Target, a thioredoxin family protein from Pseudomonas: MSMISLHNPFTLKSLLERYEHHRPSLLLIRSESCPPCVELHPQLETLAGQWPRVDFYEFNVDTCADPQQDFELTQLFQWWGVKYLPSQIFLATGLTPDIISTRRLDVIERKLHALSRPAADLTPPGIQPR

Starting nanobody: QVQLVESGGGLVQAGGSLRLSCAASGSTSSNPNMGWYRQAPGKQRELVATIDYTDGPQYADSVKGRFTISRDNAKNTVYLQMNSLKPEDTAVYYCRHSEVRGGIYSSYWGQGTQVTVSS

The site comprises the target's loop residues S31–C34, C64–D66 and K83–L85, with helical residues V38, V61, D62, P67 and D70. Numbering is sequential along each chain and follows no antibody scheme. All structures are computed, and every effect on binding is a prediction drawn from them rather than a measurement.

Each trial alters the best design so far, called the parent. The starting nanobody has no reliably modelled position on the target.

Trial 1 makes D52N in the binder's CDR2. The mutant should bind far more avidly than the parent. A defined complex emerges, with N52 against target E32. Replacing a carboxylate with a neutral amide of similar size probably relieves repulsion from that glutamate. D52N is carried forward.

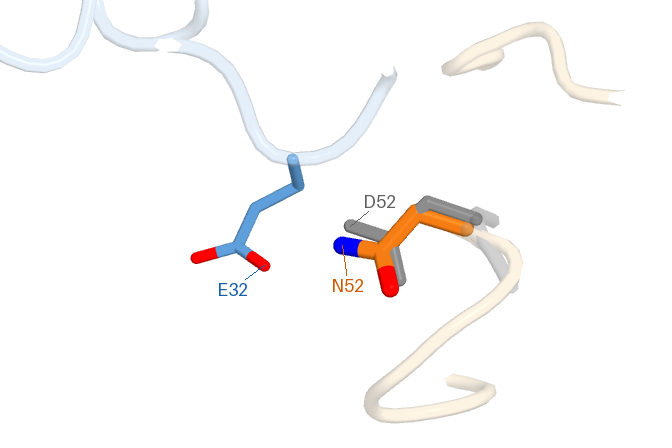
Binder D52N beside target E32, with the old side chain gray, the new one orange and the target blue. The close-ups each come from a single predicted structure, whose polar contacts are dashed; the discussion ignores those that don't recur across predictions.

Trial 2 combines R96Y and Y105F in CDR3. This variant is predicted to bind far worse, and is discarded. In the parent, R96 forms a salt bridge with target D70, hydrogen bonds to the backbone of target V61 and D62, and touches C64. Binder Y105 lies against target V61 and L85 and hydrogen bonds to the V61 backbone. The variant has no reliable placement; losing the positive charge, the hydroxyl or both could be responsible.

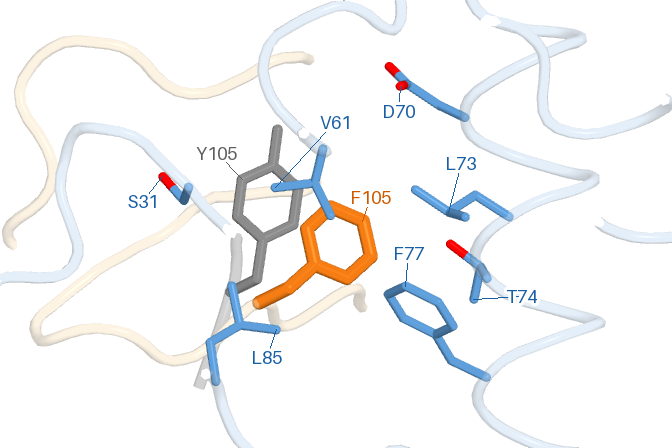
Binder Y105F with target S31, V61, D70 and L85.

Trial 3 makes P32Q and N33S in CDR1. Versus the parent, modelled binding is much worse, and neither change is kept. Binder P32 only grazes target S33, while binder N33 makes a backbone hydrogen bond with it and meets target D62. The variant no longer settles on the target, perhaps because removing proline loosens the loop or because serine has less reach.

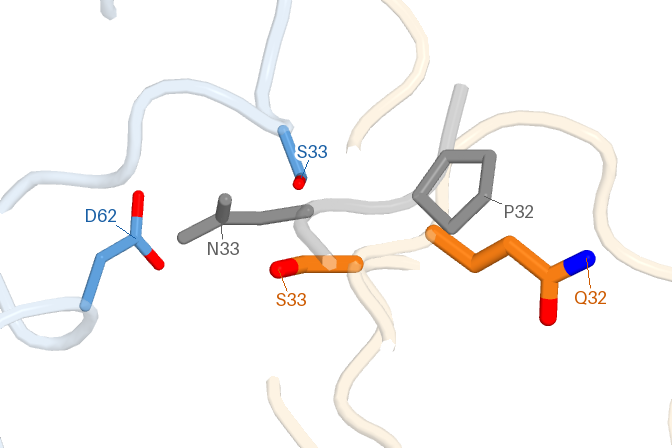
Binder P32Q and N33S with target S33 and D62.

Trial 4 pairs N31S in CDR1 with G103L in CDR3. With these changes, computed binding comes out far weaker, so the parent stands. Binder N31 has a backbone hydrogen bond with target S33, and binder G103 pairs its main chain with that of target L85. No dependable complex forms in the variant. Leucine may disturb the main-chain pairing, but this trial cannot separate the changes.

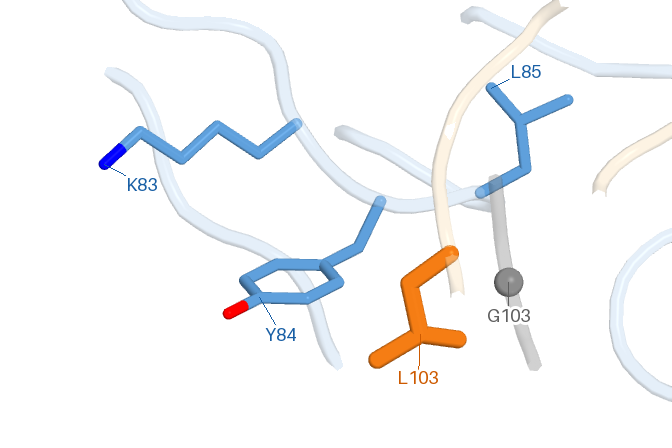
Binder G103L with target K83, Y84 and L85.

Trial 5 makes Q58K in CDR2 and V100T in CDR3. The mutant should bind more avidly than the parent. Binder position 58 has no persistent contact either way. V100 rests against target S33, C34 and L85; T100 keeps C34 and adds backbone and side-chain hydrogen bonding with S33. Threonine offers valine's branched shape with a hydroxyl, which plausibly suits this polar loop, although lysine's charge could also help near an acidic site.

Nearby, binder N31 and N33 lose their backbone hydrogen bonds with target S33. N33 trades its contact with target D62 for E32 and S33, and binder Y105 reaches target S31. Both changes are carried forward.

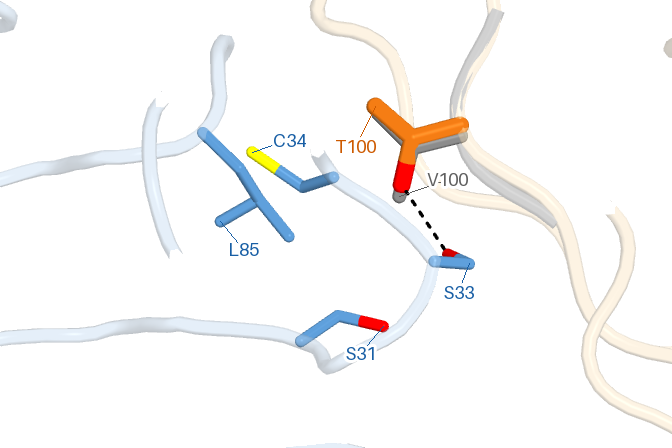
Binder V100T with target S31, S33, C34 and L85.

Trial 6 combines N52M in CDR2 with Y105N in CDR3. The prediction for this variant is much worse binding, and it is dropped. M52 keeps target E32 and also reaches D62. N105 still touches target V61 and L85, but hydrogen bonds to S31 instead of D62, the tyrosine's partner in this parent. Binder R96 also loses a hydrogen bond to the target C64 backbone. The shorter asparagine may be a poor substitute for the ring, though methionine's part is unresolved.

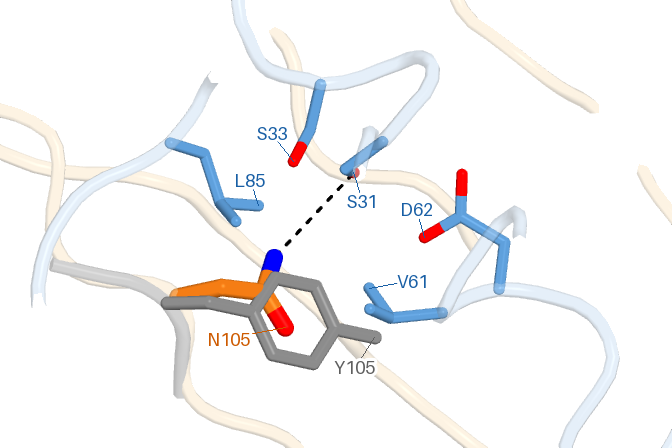
Binder Y105N with target S31, V61, D62 and L85.

Trial 7 makes S98N and E99Q in CDR3. Versus the parent, the pair is expected to bind better. S98 only brushes target S33 and D62, whereas the longer N98 hydrogen bonds to D62. Binder position 99 stays in marginal contact with target S33 but sheds a negative charge. Either the new bond or reduced repulsion could explain the gain, and both changes are carried forward.

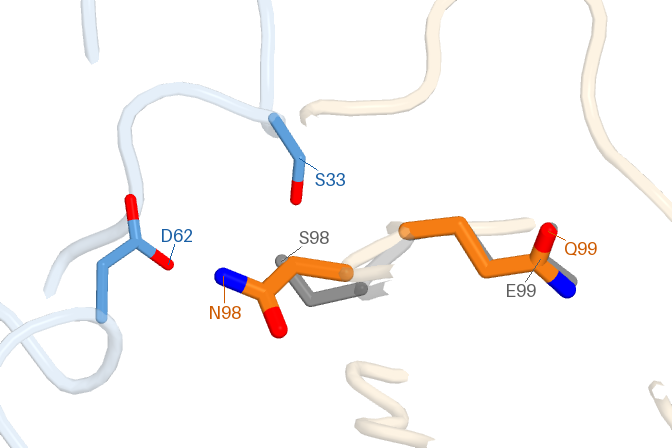
Binder S98N and E99Q with target S33 and D62.

Trial 8 makes T100L in CDR3. With leucine, predicted binding comes out far weaker, and threonine stays. T100 hydrogen bonds with target S33 and sits against C34, while the variant has no reliable placement. The earlier valine supported a complex without a hydroxyl, so leucine's size or different branching is a likely problem.

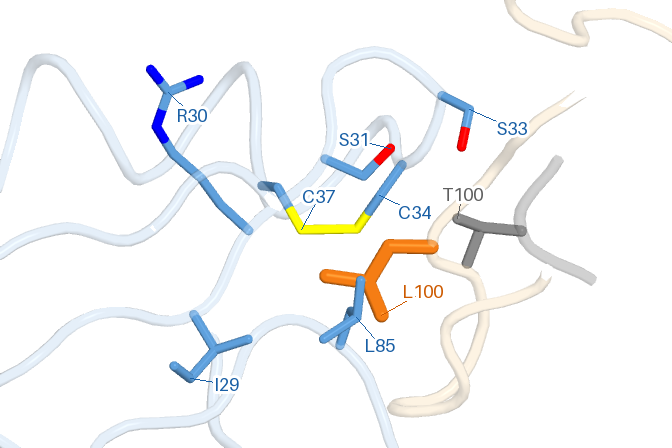
Binder T100L, laid onto the parent's pose, with target S31, S33, C34 and L85.

Trial 9 makes Y105L in CDR3. The mutant should bind far less avidly than the parent, and is discarded. Leucine retains the contacts with target V61 and L85 but loses S31 and the hydrogen bond to D62. Binder N33 shifts from target S33 to D62. Hydrophobic contact alone appears insufficient here; tyrosine also reaches the neighboring polar groups.

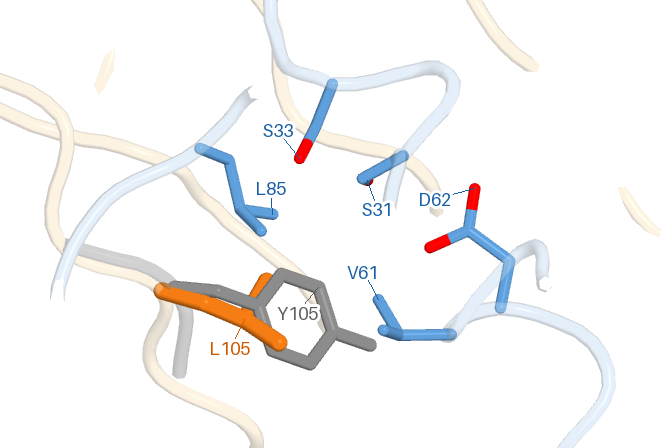
Binder Y105L with target S31, V61, D62 and L85.

Trial 10 makes G103L alone. This variant is predicted to bind much worse and is not kept. The parent's main-chain hydrogen bond between binder G103 and target L85 gives way to an undefined complex. Glycine probably permits a close approach or a backbone conformation that leucine cannot. This change could by itself account for trial 4.

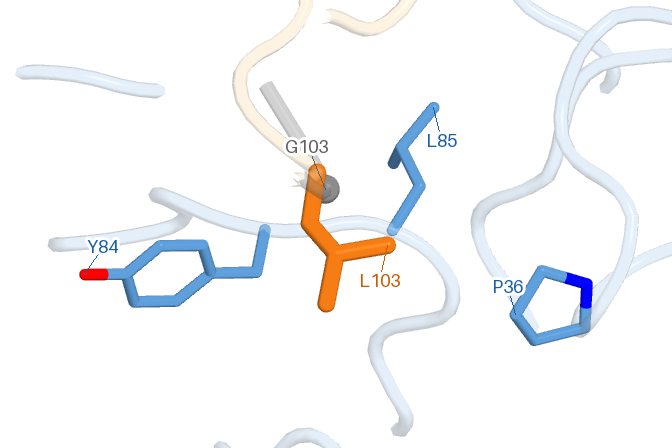
Binder G103L with target P36, Y84 and L85.

Trial 11 makes T54V in CDR2. Versus the parent, it is expected to bind about equally well. T54 skims target E32 and V38; valine makes firmer nonpolar contact with V38, while binder N33 loses target E32 and S33. These effects may cancel, and the parent is retained.

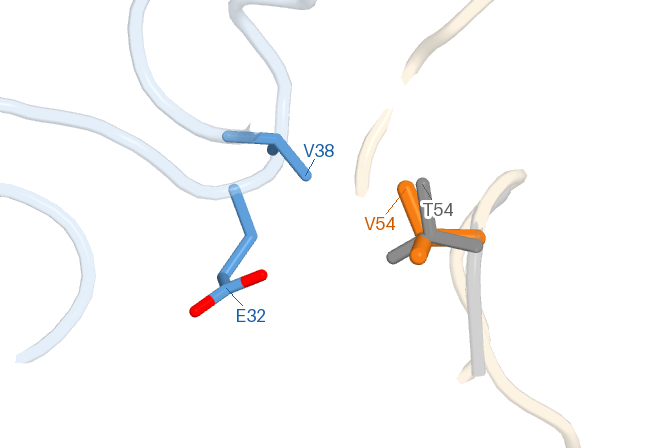
Binder T54V with target E32 and V38.

Trial 12 makes T100S in CDR3. With serine, modelled binding comes out far weaker, and the parent stands. The variant has no dependable placement, although it keeps a hydroxyl that could bond to target S33. Threonine's methyl group may fill space by target C34 or steady the loop. Taken with valine and leucine, this suggests a need for a small side chain branched at the beta carbon.

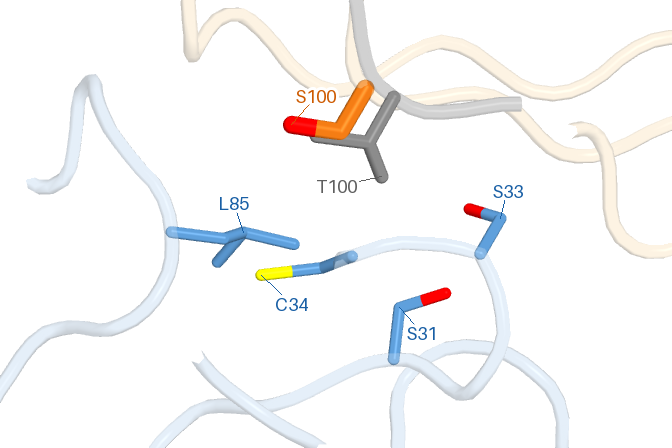
Binder T100S with target S31, S33, C34 and L85.

Trial 13 makes Y53F in CDR2. The mutant should bind about as well as the parent, and is not adopted. Y53 has no lasting target contact, whereas F53 lies against target E32, S33 and P35. The contacts do not explain why this brings no predicted gain.

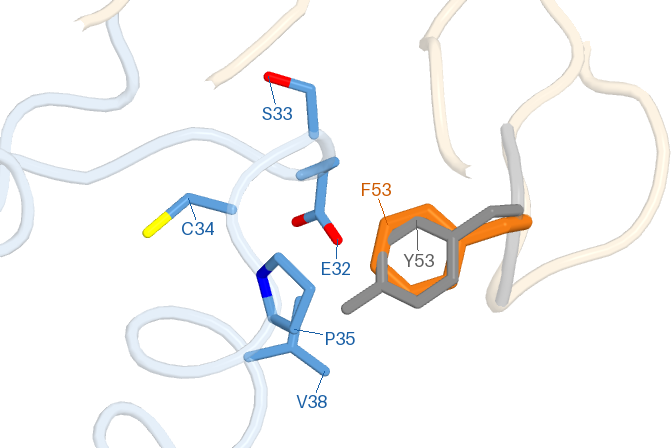
Binder Y53F with target E32, S33 and P35.

Trial 14 pairs P32V in CDR1 with Y105N. The forecast is far worse binding, so both are dropped. Neither residue at binder position 32 contacts the target steadily. N105 hydrogen bonds to target S31 and S33 and keeps L85, but loses V61 and D62. Binder S107 also loses its hydrogen bond to target D70. The new polar contacts seem not to replace the tyrosine's, though P32V may act indirectly.

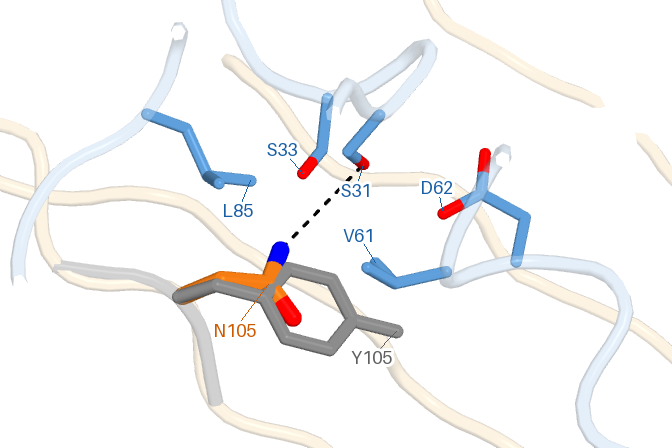
Binder Y105N with target S31, S33, V61, D62 and L85.

Trial 15 combines N52T in CDR2 with Y105L. Versus the parent, predicted binding is much worse, and the variant is discarded. T52 meets target E32 more fully than N52 now does, but L105 keeps only target V61, losing S31, D62 and L85. Binder N33 loses target E32 and S33, and binder T100 loses its backbone hydrogen bond with S33. Y105L alone has a similar outcome, so N52T cannot be judged.

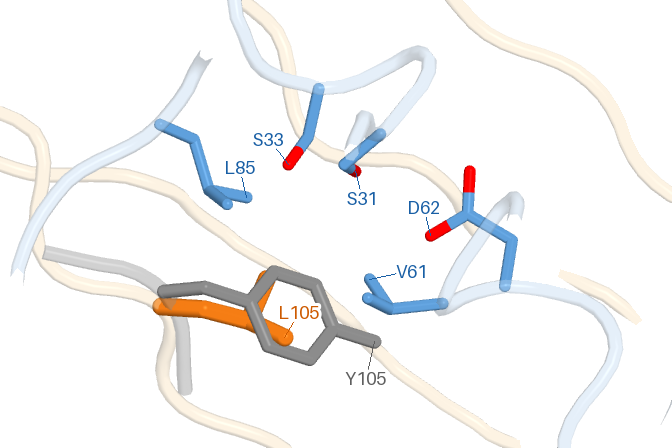
Binder Y105L with target S31, V61, D62 and L85.

Trial 16 pairs N31F in CDR1 with Y105N. With these changes, computed binding comes out far weaker, and the parent stays. Binder N31 only grazes target S33, while Y105 spans target S31, V61, D62 and L85. The variant finds no reliable position. Other Y105N variants do find one, so the bulky phenylalanine may add a penalty.

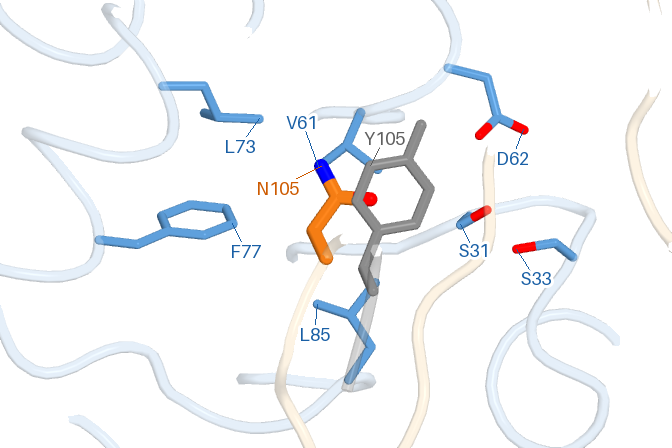
Binder Y105N, laid onto the parent's pose, with target S31, V61, D62 and L85.

Trial 17 combines T54G in CDR2 with Y105N. The mutant should bind far less avidly than the parent, and is dropped. G54 loses the threonine's light contact with target E32 and V38, and N105 keeps no steady contact. The binder shifts, separating its framework Y37 from target A65 and its S107 from target D70. Removing the tyrosine anchor, perhaps aided by a looser CDR2, may allow this movement.

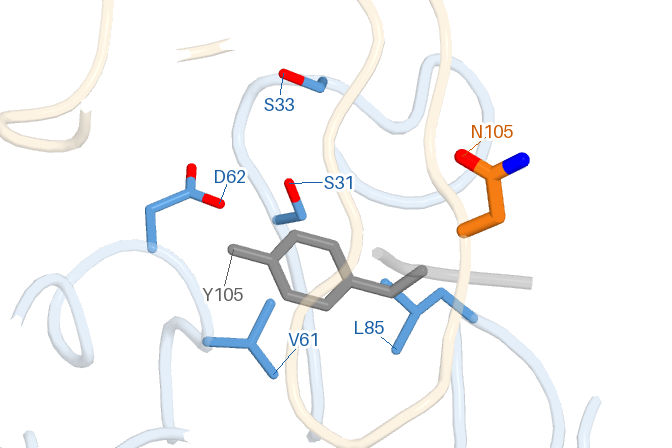
Binder Y105N with target S31, V61, D62 and L85.

The best design is that of trial 7, carrying D52N, Q58K, V100T, S98N and E99Q. It has a confidently modelled interface and is predicted to bind far better than the start.

Final nanobody: QVQLVESGGGLVQAGGSLRLSCAASGSTSSNPNMGWYRQAPGKQRELVATINYTDGPKYADSVKGRFTISRDNAKNTVYLQMNSLKPEDTAVYYCRHNQTRGGIYSSYWGQGTQVTVSS

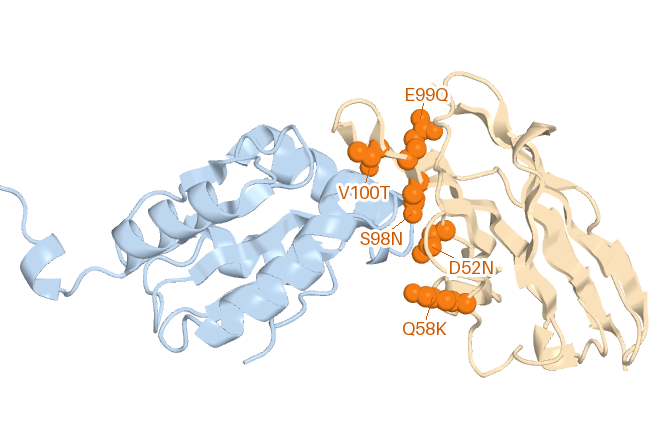
The final complex, with the target pale blue, the binder pale orange and side chains that differ from the start as orange spheres.

The predictions favor a binder that meets this target's acidic residues with neutral hydrogen-bond donors or positive charge. Binder N52 is preferred to aspartate near target E32. Binder N33, N98 and Y105 hydrogen bond to target D62, while R96 forms a salt bridge with target D70, supported by hydrogen bonds from binder S107 and W109. The binder's framework Y37, R45 and W109 cover target A65–P67, and its I104 lies against target Y84, although these positions are untested.

The clearest predicted preferences at the interface lie in CDR3: a small, beta-branched threonine at 100 against target S33 and C34, glycine at 103 for main-chain pairing with target L85, and tyrosine at 105 to span nonpolar V61 and L85 and polar D62. Extra nonpolar contact at binder positions 53 and 54 brings no clear benefit. The predictions argue against leucine or serine at 100, bulk at 103, replacing the tyrosine at 105, and negative charge near target E32, where binder D55 remains an untested possible source of repulsion.